The binder covers one face of a β-sheet, and the loops at its edges, on a ribosomal subunit interface protein from Priestia. This surface mixes aromatic and aliphatic side chains with charges of both signs. Every structure here is computed, and every effect on binding is a prediction rather than a measurement.

Target sequence: MKIQFRGHNFELPQTTRKYIISKVPVLEHLSQENVKVYISVMKFQCNFKLEVLLYGENQPRMNEESISKDLDSALSLINSRLENNFKRLKKSKAVEI

Starting binder sequence: MSEQARRIIALANEIAEELEPDDDEAIDFEARQKVEVLSMLSPEDANAVLAILDRQLSGSPDPAARIFMARLLEKVEEFKRRQQ

Here is the predicted structure of the unmutated complex.
């Protein structure tokens, strides 16, 4: 798994990057996979917008976003959305066989 | 031109160097994100940033940079249409 952070107009120091990773634990399931993960963080007005794009050889494309007034809530929401996509994918794959 | 605008230019050039020309997912993601950050600038600064990036990337020997710039311009036109 290769993670790239995109701050665009918002600085992402290493402490913040480590924090983000710790709050998106669903990504730990991909740690041994050949997957690219892009994590975008934007700050506008009074909100954080997070967007995650991931894909790989054995990983179908997923693209989720979240918006919240605080970073923790945005992280929790995007982790939950990614979890739901992984659950849906696992069910679909099992049915095919 | 604001410091934020100069930062966006520098980051866009660095990202363009990291893109692969056949990685449409990454190119589309970056172009969409750049439109969003450009929308936070004044129209004057956003246009200046686009002109500079177009000059630097559309003539680049790196095909990924050229494709990224073309996609960025597409997304900008799409964004402008939604504003009307």
């Amino acid at each position: 798994m290769k993670i790239q952070f995109r701050g665009h107009n918002f600085e992402l120091p290493q402490t913040t990057r480590k924090y983000i990773i710790s709050k998106v634990p669903v990504l730990e399931h991909l740690s041994q996979e050949n997957v690219k993960v892009y994590i975008s963080v934007m700050k506008f007005q009074c909100n954080f917008k997070l967007e995650v794009l991931l894909y790989g050889e054995n990983q179908p494309r997923m693209n989720e976003e979240s918006i919240s007034k605080d970073l923790d809530s945005a992280l929790s929401l995007i982790n939950s959305r990614l979890e739901n996509n992984f659950k849906r994918l696992k069910k679909s794959k099992a049915v095919e066989i | 031109m604001s410091e934020q605008a100069r930062r966006i230019i520098a980051l866009a050039n660095e990202i363009a160097e990291e893109l692969e020309p056949d990685d449409d997912e990454a190119i589309d993601f970056e172009a969409r994100q750049k439109v969003e950050v450009l929308s936070m600038l004044s129209p004057e600064d956003a246009n200046a940033v686009l002109a500079i990036l177009d000059r630097q990337l559309s003539g680049s020997p790196d095909p990924a940079a050229r494709i990224f710039m073309a996609r960025l311009l597409e997304k900008v036109e799409e964004f402008k249409r939604r504003q009307q």

The binder's helix 2 lies across the sheet, with F29 against the target's Y38, S40, E51 and L53, while helix 1 runs past the target's R6 and H8. Each mutant is made from the incumbent, the best design so far, and compared with it. All mutations are in the binder.

If R32K and V37A are applied to helix 2, binding is predicted to go up. K32 keeps the salt bridge to the target's E51 and also packs against that residue. The smaller A37 gives up the target's N9 and M42 but still touches H8, as the binder's R7 and K34 now do too. Either mutation may be responsible, and both are carried forward.

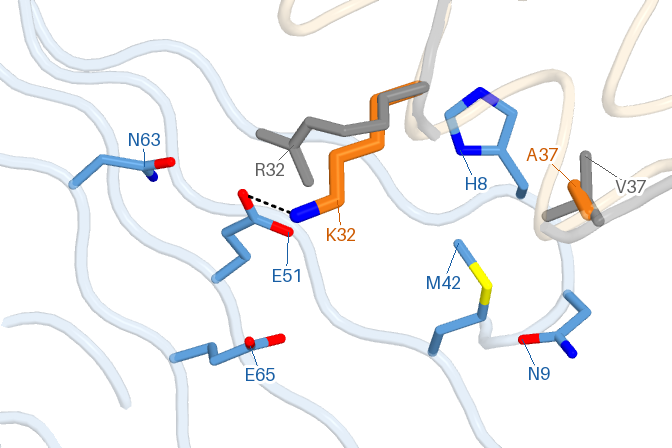
R32K and V37A near the target's E51, H8, N9 and M42, with old side chains gray, new ones orange and target residues blue. In every panel, a dashed line is a polar contact in that particular model; only those that persist from model to model count as bonds in the text.

Carrying F29Y and S39A, the binder is probably far weaker than the incumbent, and no reliable pose emerges. S39 has no steady target contact, so suspicion falls on position 29, where an added hydroxyl may not fit against the sheet.

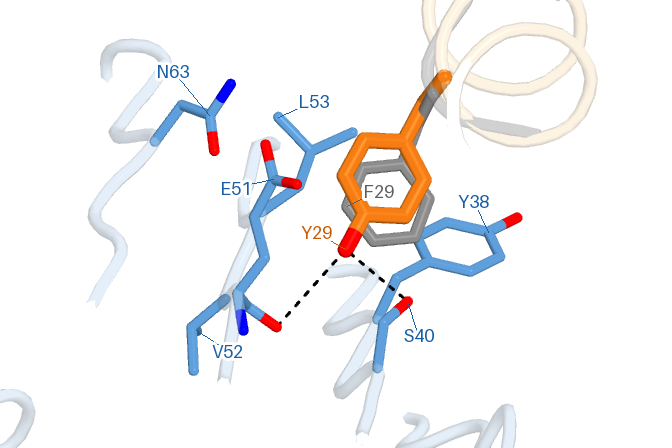
F29Y with the target's Y38, S40, E51 and L53.

A26Y, F29V and K34T together are predicted to disfavor binding strongly, and the binder cannot be placed with confidence. A bulky ring replaces the methyl group that rests on the target's Y38, valine shrinks the side chain at 29, and the lysine that hydrogen-bonds to the target's H8 is removed. Their effects cannot be separated.

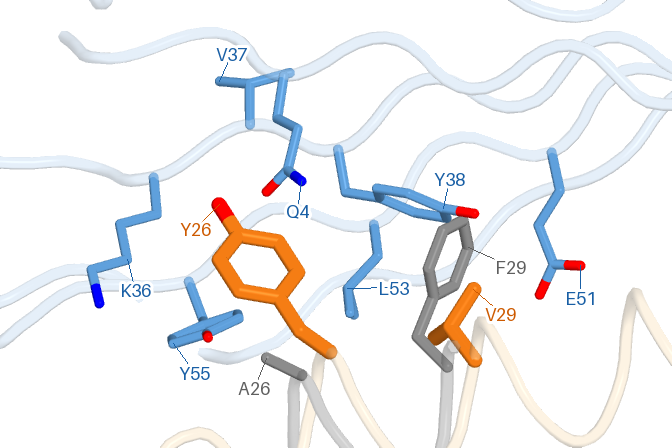
F29V and A26Y with the target's Y38, E51, L53 and Y55.

After E18V and A37L, the binder is expected to hold the target more loosely than the incumbent does. V18, in helix 1, only grazes the target's R6, where glutamate made a salt bridge. L37 reaches the target's M42 as well as H8, but the binder's Q4, R7 and L11 lose their contacts with N9 and H8. The larger side chain may push helix 1 away.

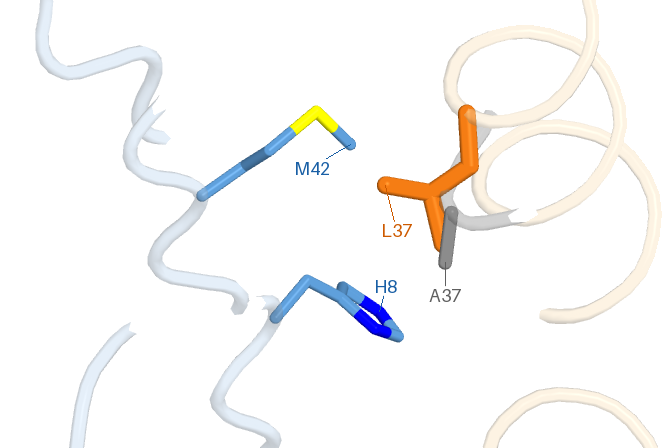
A37L with the target's H8 and M42.

If E25Y and N47D are applied, computed binding goes up. Y25, in helix 2, forfeits a salt bridge to the target's R61 but still packs against R61 and Y55, and a ring suits both a flat guanidinium group and another ring. Position 47, in helix 3, has no steady contact before or after, making Y25 the likelier cause. This mutant becomes the incumbent.

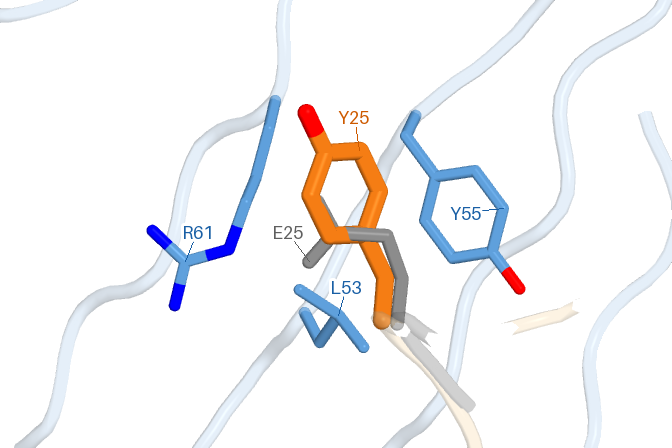
E25Y with the target's L53, Y55 and R61.

Carrying E18R and F29Y, the binder is probably much weaker, and its position on the target becomes uncertain. R18 puts a positive charge where glutamate paired with the target's R6. Tyrosine at 29 again accompanies a large loss, though again not alone.

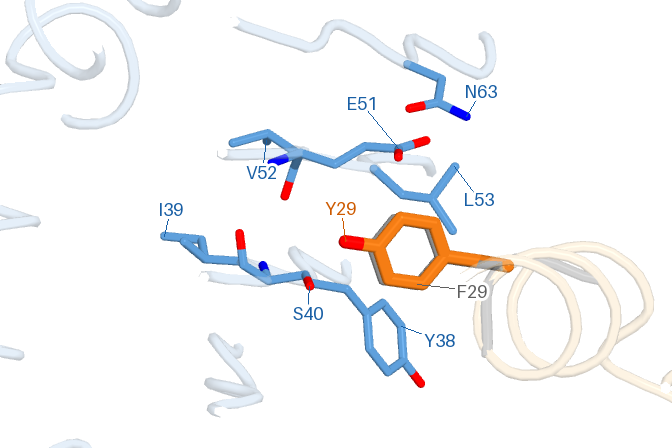
F29Y, with the mutant laid onto the earlier design's pose, near the target's Y38, S40, E51 and L53.

D23G and A26V are predicted to disfavor binding sharply, leaving no dependable model of the complex. D23, in the loop before helix 2, forms a salt bridge with the target's K36 and a hydrogen bond with Y55, and glycine can make neither through a side chain. Branched V26 may also crowd the target's Y38.

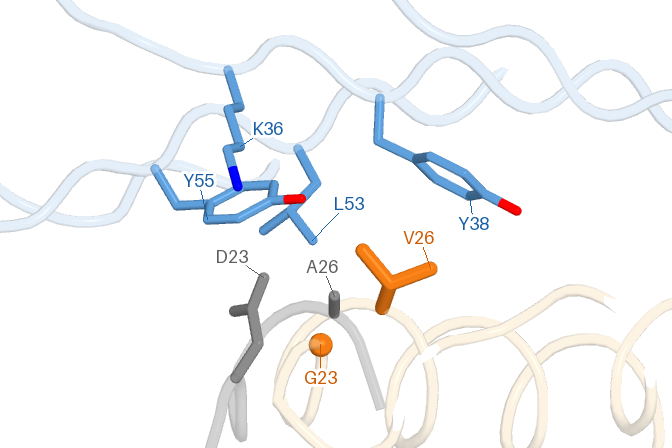
A26V and D23G with the target's K36, Y38 and Y55.

After E18D, the binder is predicted to hold on more tightly than the incumbent does. The shorter side chain keeps its negative charge but loses the salt bridge to the target's R6 and merely brushes the target's Q4. The contacts do not explain the gain. D18 is retained.

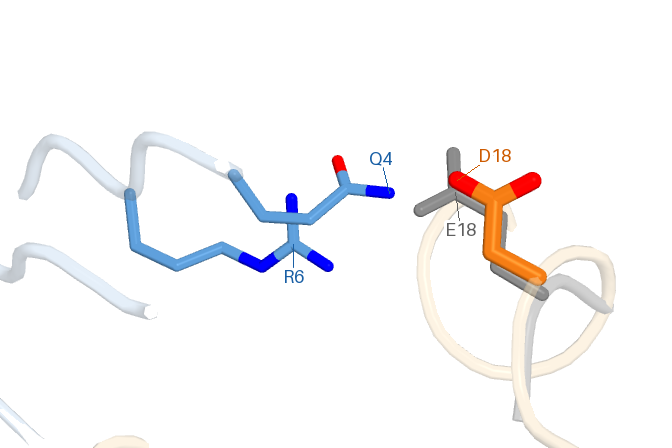
E18D with the target's Q4 and R6.

If E20D is applied, binding is expected to go down. This loop position makes no steady target contact with either side chain, yet the binder's Q4 leaves the target's N9, and the binder's R7 loses a salt bridge to the target's E11. The effect seems indirect, perhaps through the way the loop positions helix 1.

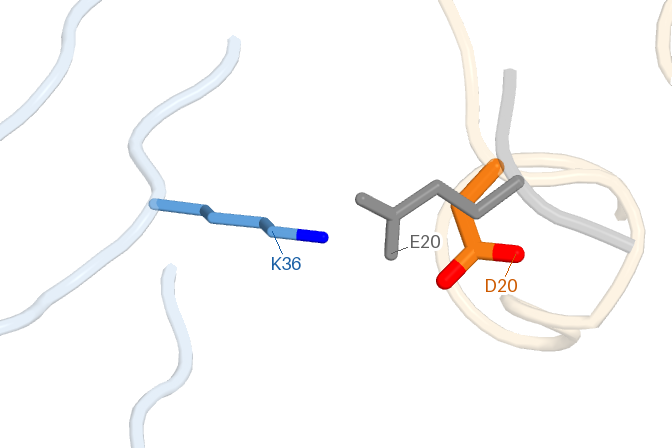
E20D with the target's K36.

Carrying K34V, the binder is probably stronger than the incumbent. V34, in helix 2, gives up a hydrogen bond to the target's H8 and scarcely reaches it. Elsewhere, the binder's D18 gains a salt bridge to R6, E30 packs against Y38, and K32 against E51. The lysine had sat close to the target's R6, so removing its charge plausibly relieves repulsion. V34 joins the incumbent.

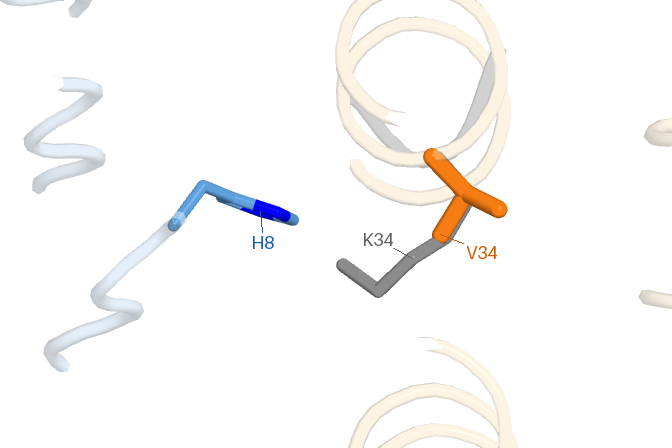
K34V with the target's H8.

Q4P and F29S are predicted to disfavor binding heavily, and no convincing complex forms. Serine cannot cover the patch of sheet that phenylalanine does. Proline replaces a residue in only marginal contact with the target's N9, but it could also disturb the start of helix 1.

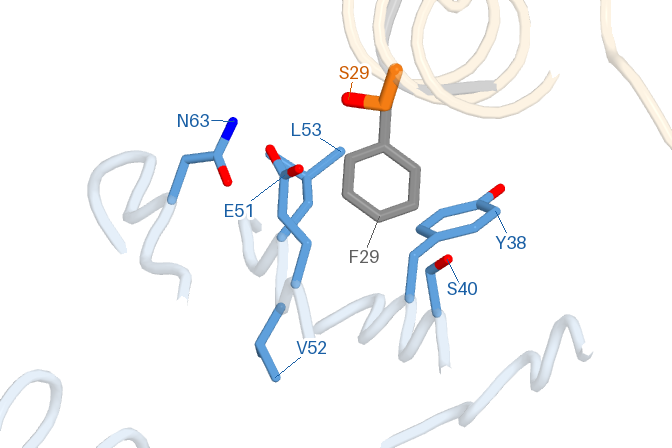
F29S, with the mutant laid onto the earlier design's pose, near the target's Y38, S40, E51 and L53.

After K32Y and Q33V, the modelled binder holds on far more loosely. Y32 still packs against the target's E51 but cannot replace the salt bridges that lysine now makes to E51 and E65. V33 loses glutamine's hydrogen bonds to the target's S40 and E51 and is left with glancing contacts. This polar part of the sheet appears to need polar partners.

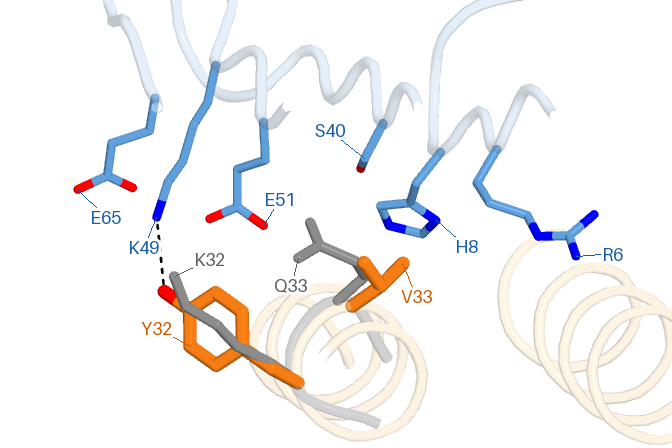
Q33V and K32Y with the target's H8, S40, E51 and E65.

If E14L and I15E are applied to helix 1, predicted binding falls steeply. L14 loses glutamate's faint contact with the target's R6. E15 still packs against R6 and adds contact with the target's F5, a backbone hydrogen bond to R6 and a salt bridge to R17. These additions do not rescue the mutant, perhaps because a charge is costly where isoleucine was packed, or because the acid at 14 matters.

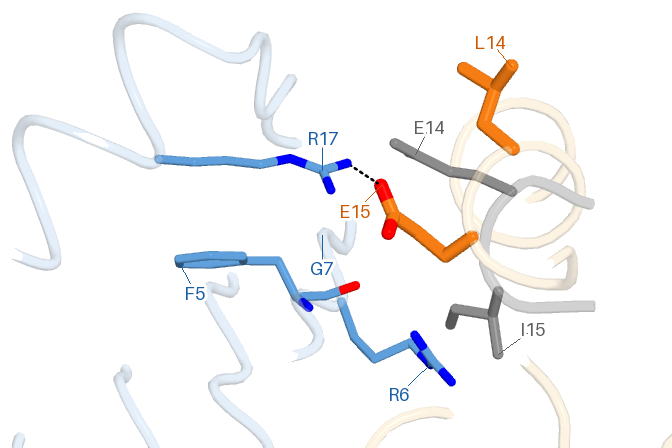
I15E and E14L, with the old binder laid onto the new pose, near the target's F5, R6 and R17.

Carrying E14K alone, the binder is probably far weaker than the incumbent. K14 makes no steady target contact, and the binder's Q33 even gains a hydrogen bond to the target's H8. Charge offers a better explanation than contacts do: like E14L, this mutation removes an acid near the target's R6, and it adds a repelling charge too.

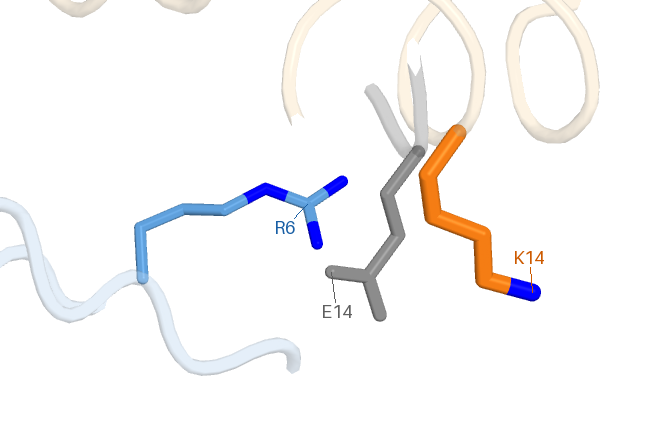
E14K with the target's R6.

A26L and F29V are predicted to disfavor binding severely, with no well-defined docking. Leucine adds bulk against the target's Y38 while valine removes it one helical turn away. Moving volume between these positions does not seem to preserve the fit.

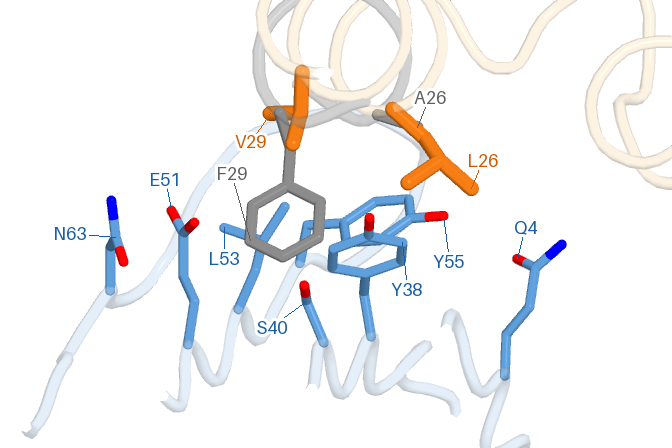
F29V and A26L with the target's Y38, S40, E51 and L53.

After L11Y and A37L, the binder is expected to hold on much more loosely. Y11, in helix 1, packs against the target's R6 instead of H8, and L37 again reaches M42. The binder's Q33 shifts from H8 to M42, while E36 loses its packing on M42 and E30 on Y38. Two larger side chains may overfill the space around H8.

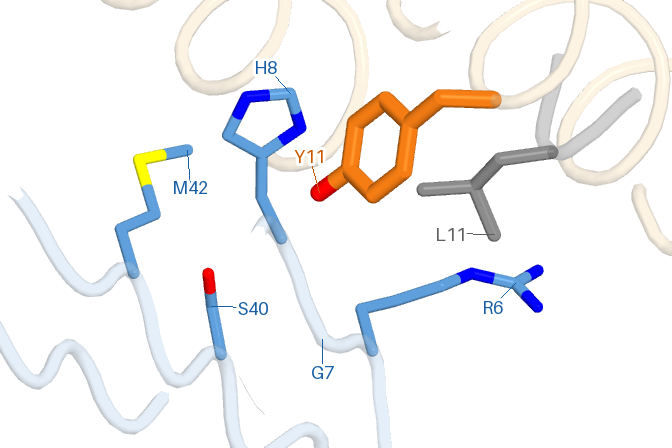
L11Y with the target's R6, H8 and M42.

If L11T, M40Q and F79I are applied, binding is predicted to go up. T11 moves from the target's H8 to R6 just as Y11 did, so that switch alone does not decide the outcome. Q40, in helix 2, lets go of the target's M42 but stays against F44. Position 79, in helix 4, has no steady target contact either way. The contacts do not account for the gain, and all three mutations are kept.

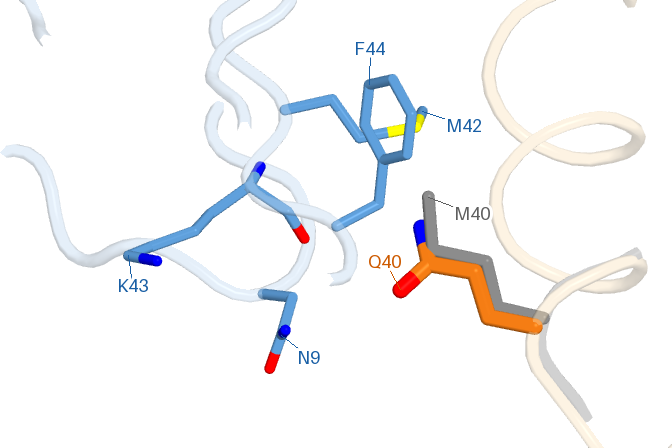
M40Q with the target's M42 and F44.

This mutant is the best design overall, with a confidently modelled interface and predicted binding far better than at the start. It carries L11T, E18D, E25Y, R32K, K34V, V37A, M40Q, N47D and F79I.

Final binder sequence: MSEQARRIIATANEIAEDLEPDDDYAIDFEAKQVVEALSQLSPEDADAVLAILDRQLSGSPDPAARIFMARLLEKVEEIKRRQQ

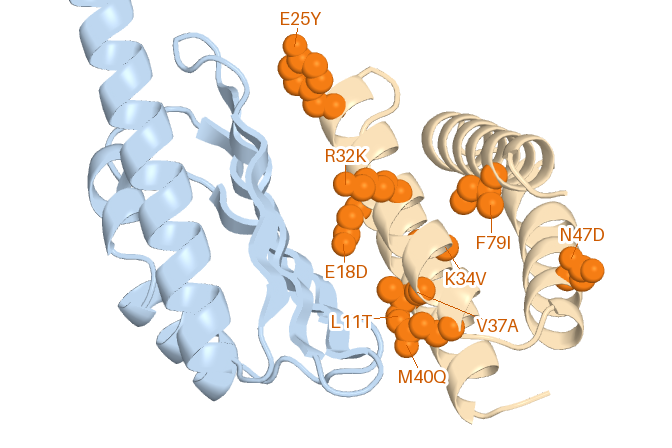
The final complex, with the target pale blue, the binder pale orange and side chains that differ from the start as orange spheres.

For this target, the predictions favor a binder with phenylalanine at 29, covering the target's Y38, S40, E51 and L53, and a small alanine at 26 against Y38. Every mutant altering either position loses a reliable pose, although each carries more than one mutation. On one side, the binder's D23 pairs with the target's K36 and Y55, and Y25 packs against Y55 and R61. On the other, polar side chains are favored: K32 for the target's E51 and E65, Q33 for S40 and E51, and E36 for K49, with Q40 resting on F44.

Around the target's R6, the predictions favor acids at binder positions 14, 18 and 30, compact uncharged side chains at 11 and 15, and valine over lysine at 34. They argue against positive charge near R6, bulk at 26 or 37, and hydrophobic replacements at 32 and 33 together. Even shortening the binder's E20, which has no steady target contact, is predicted to weaken binding.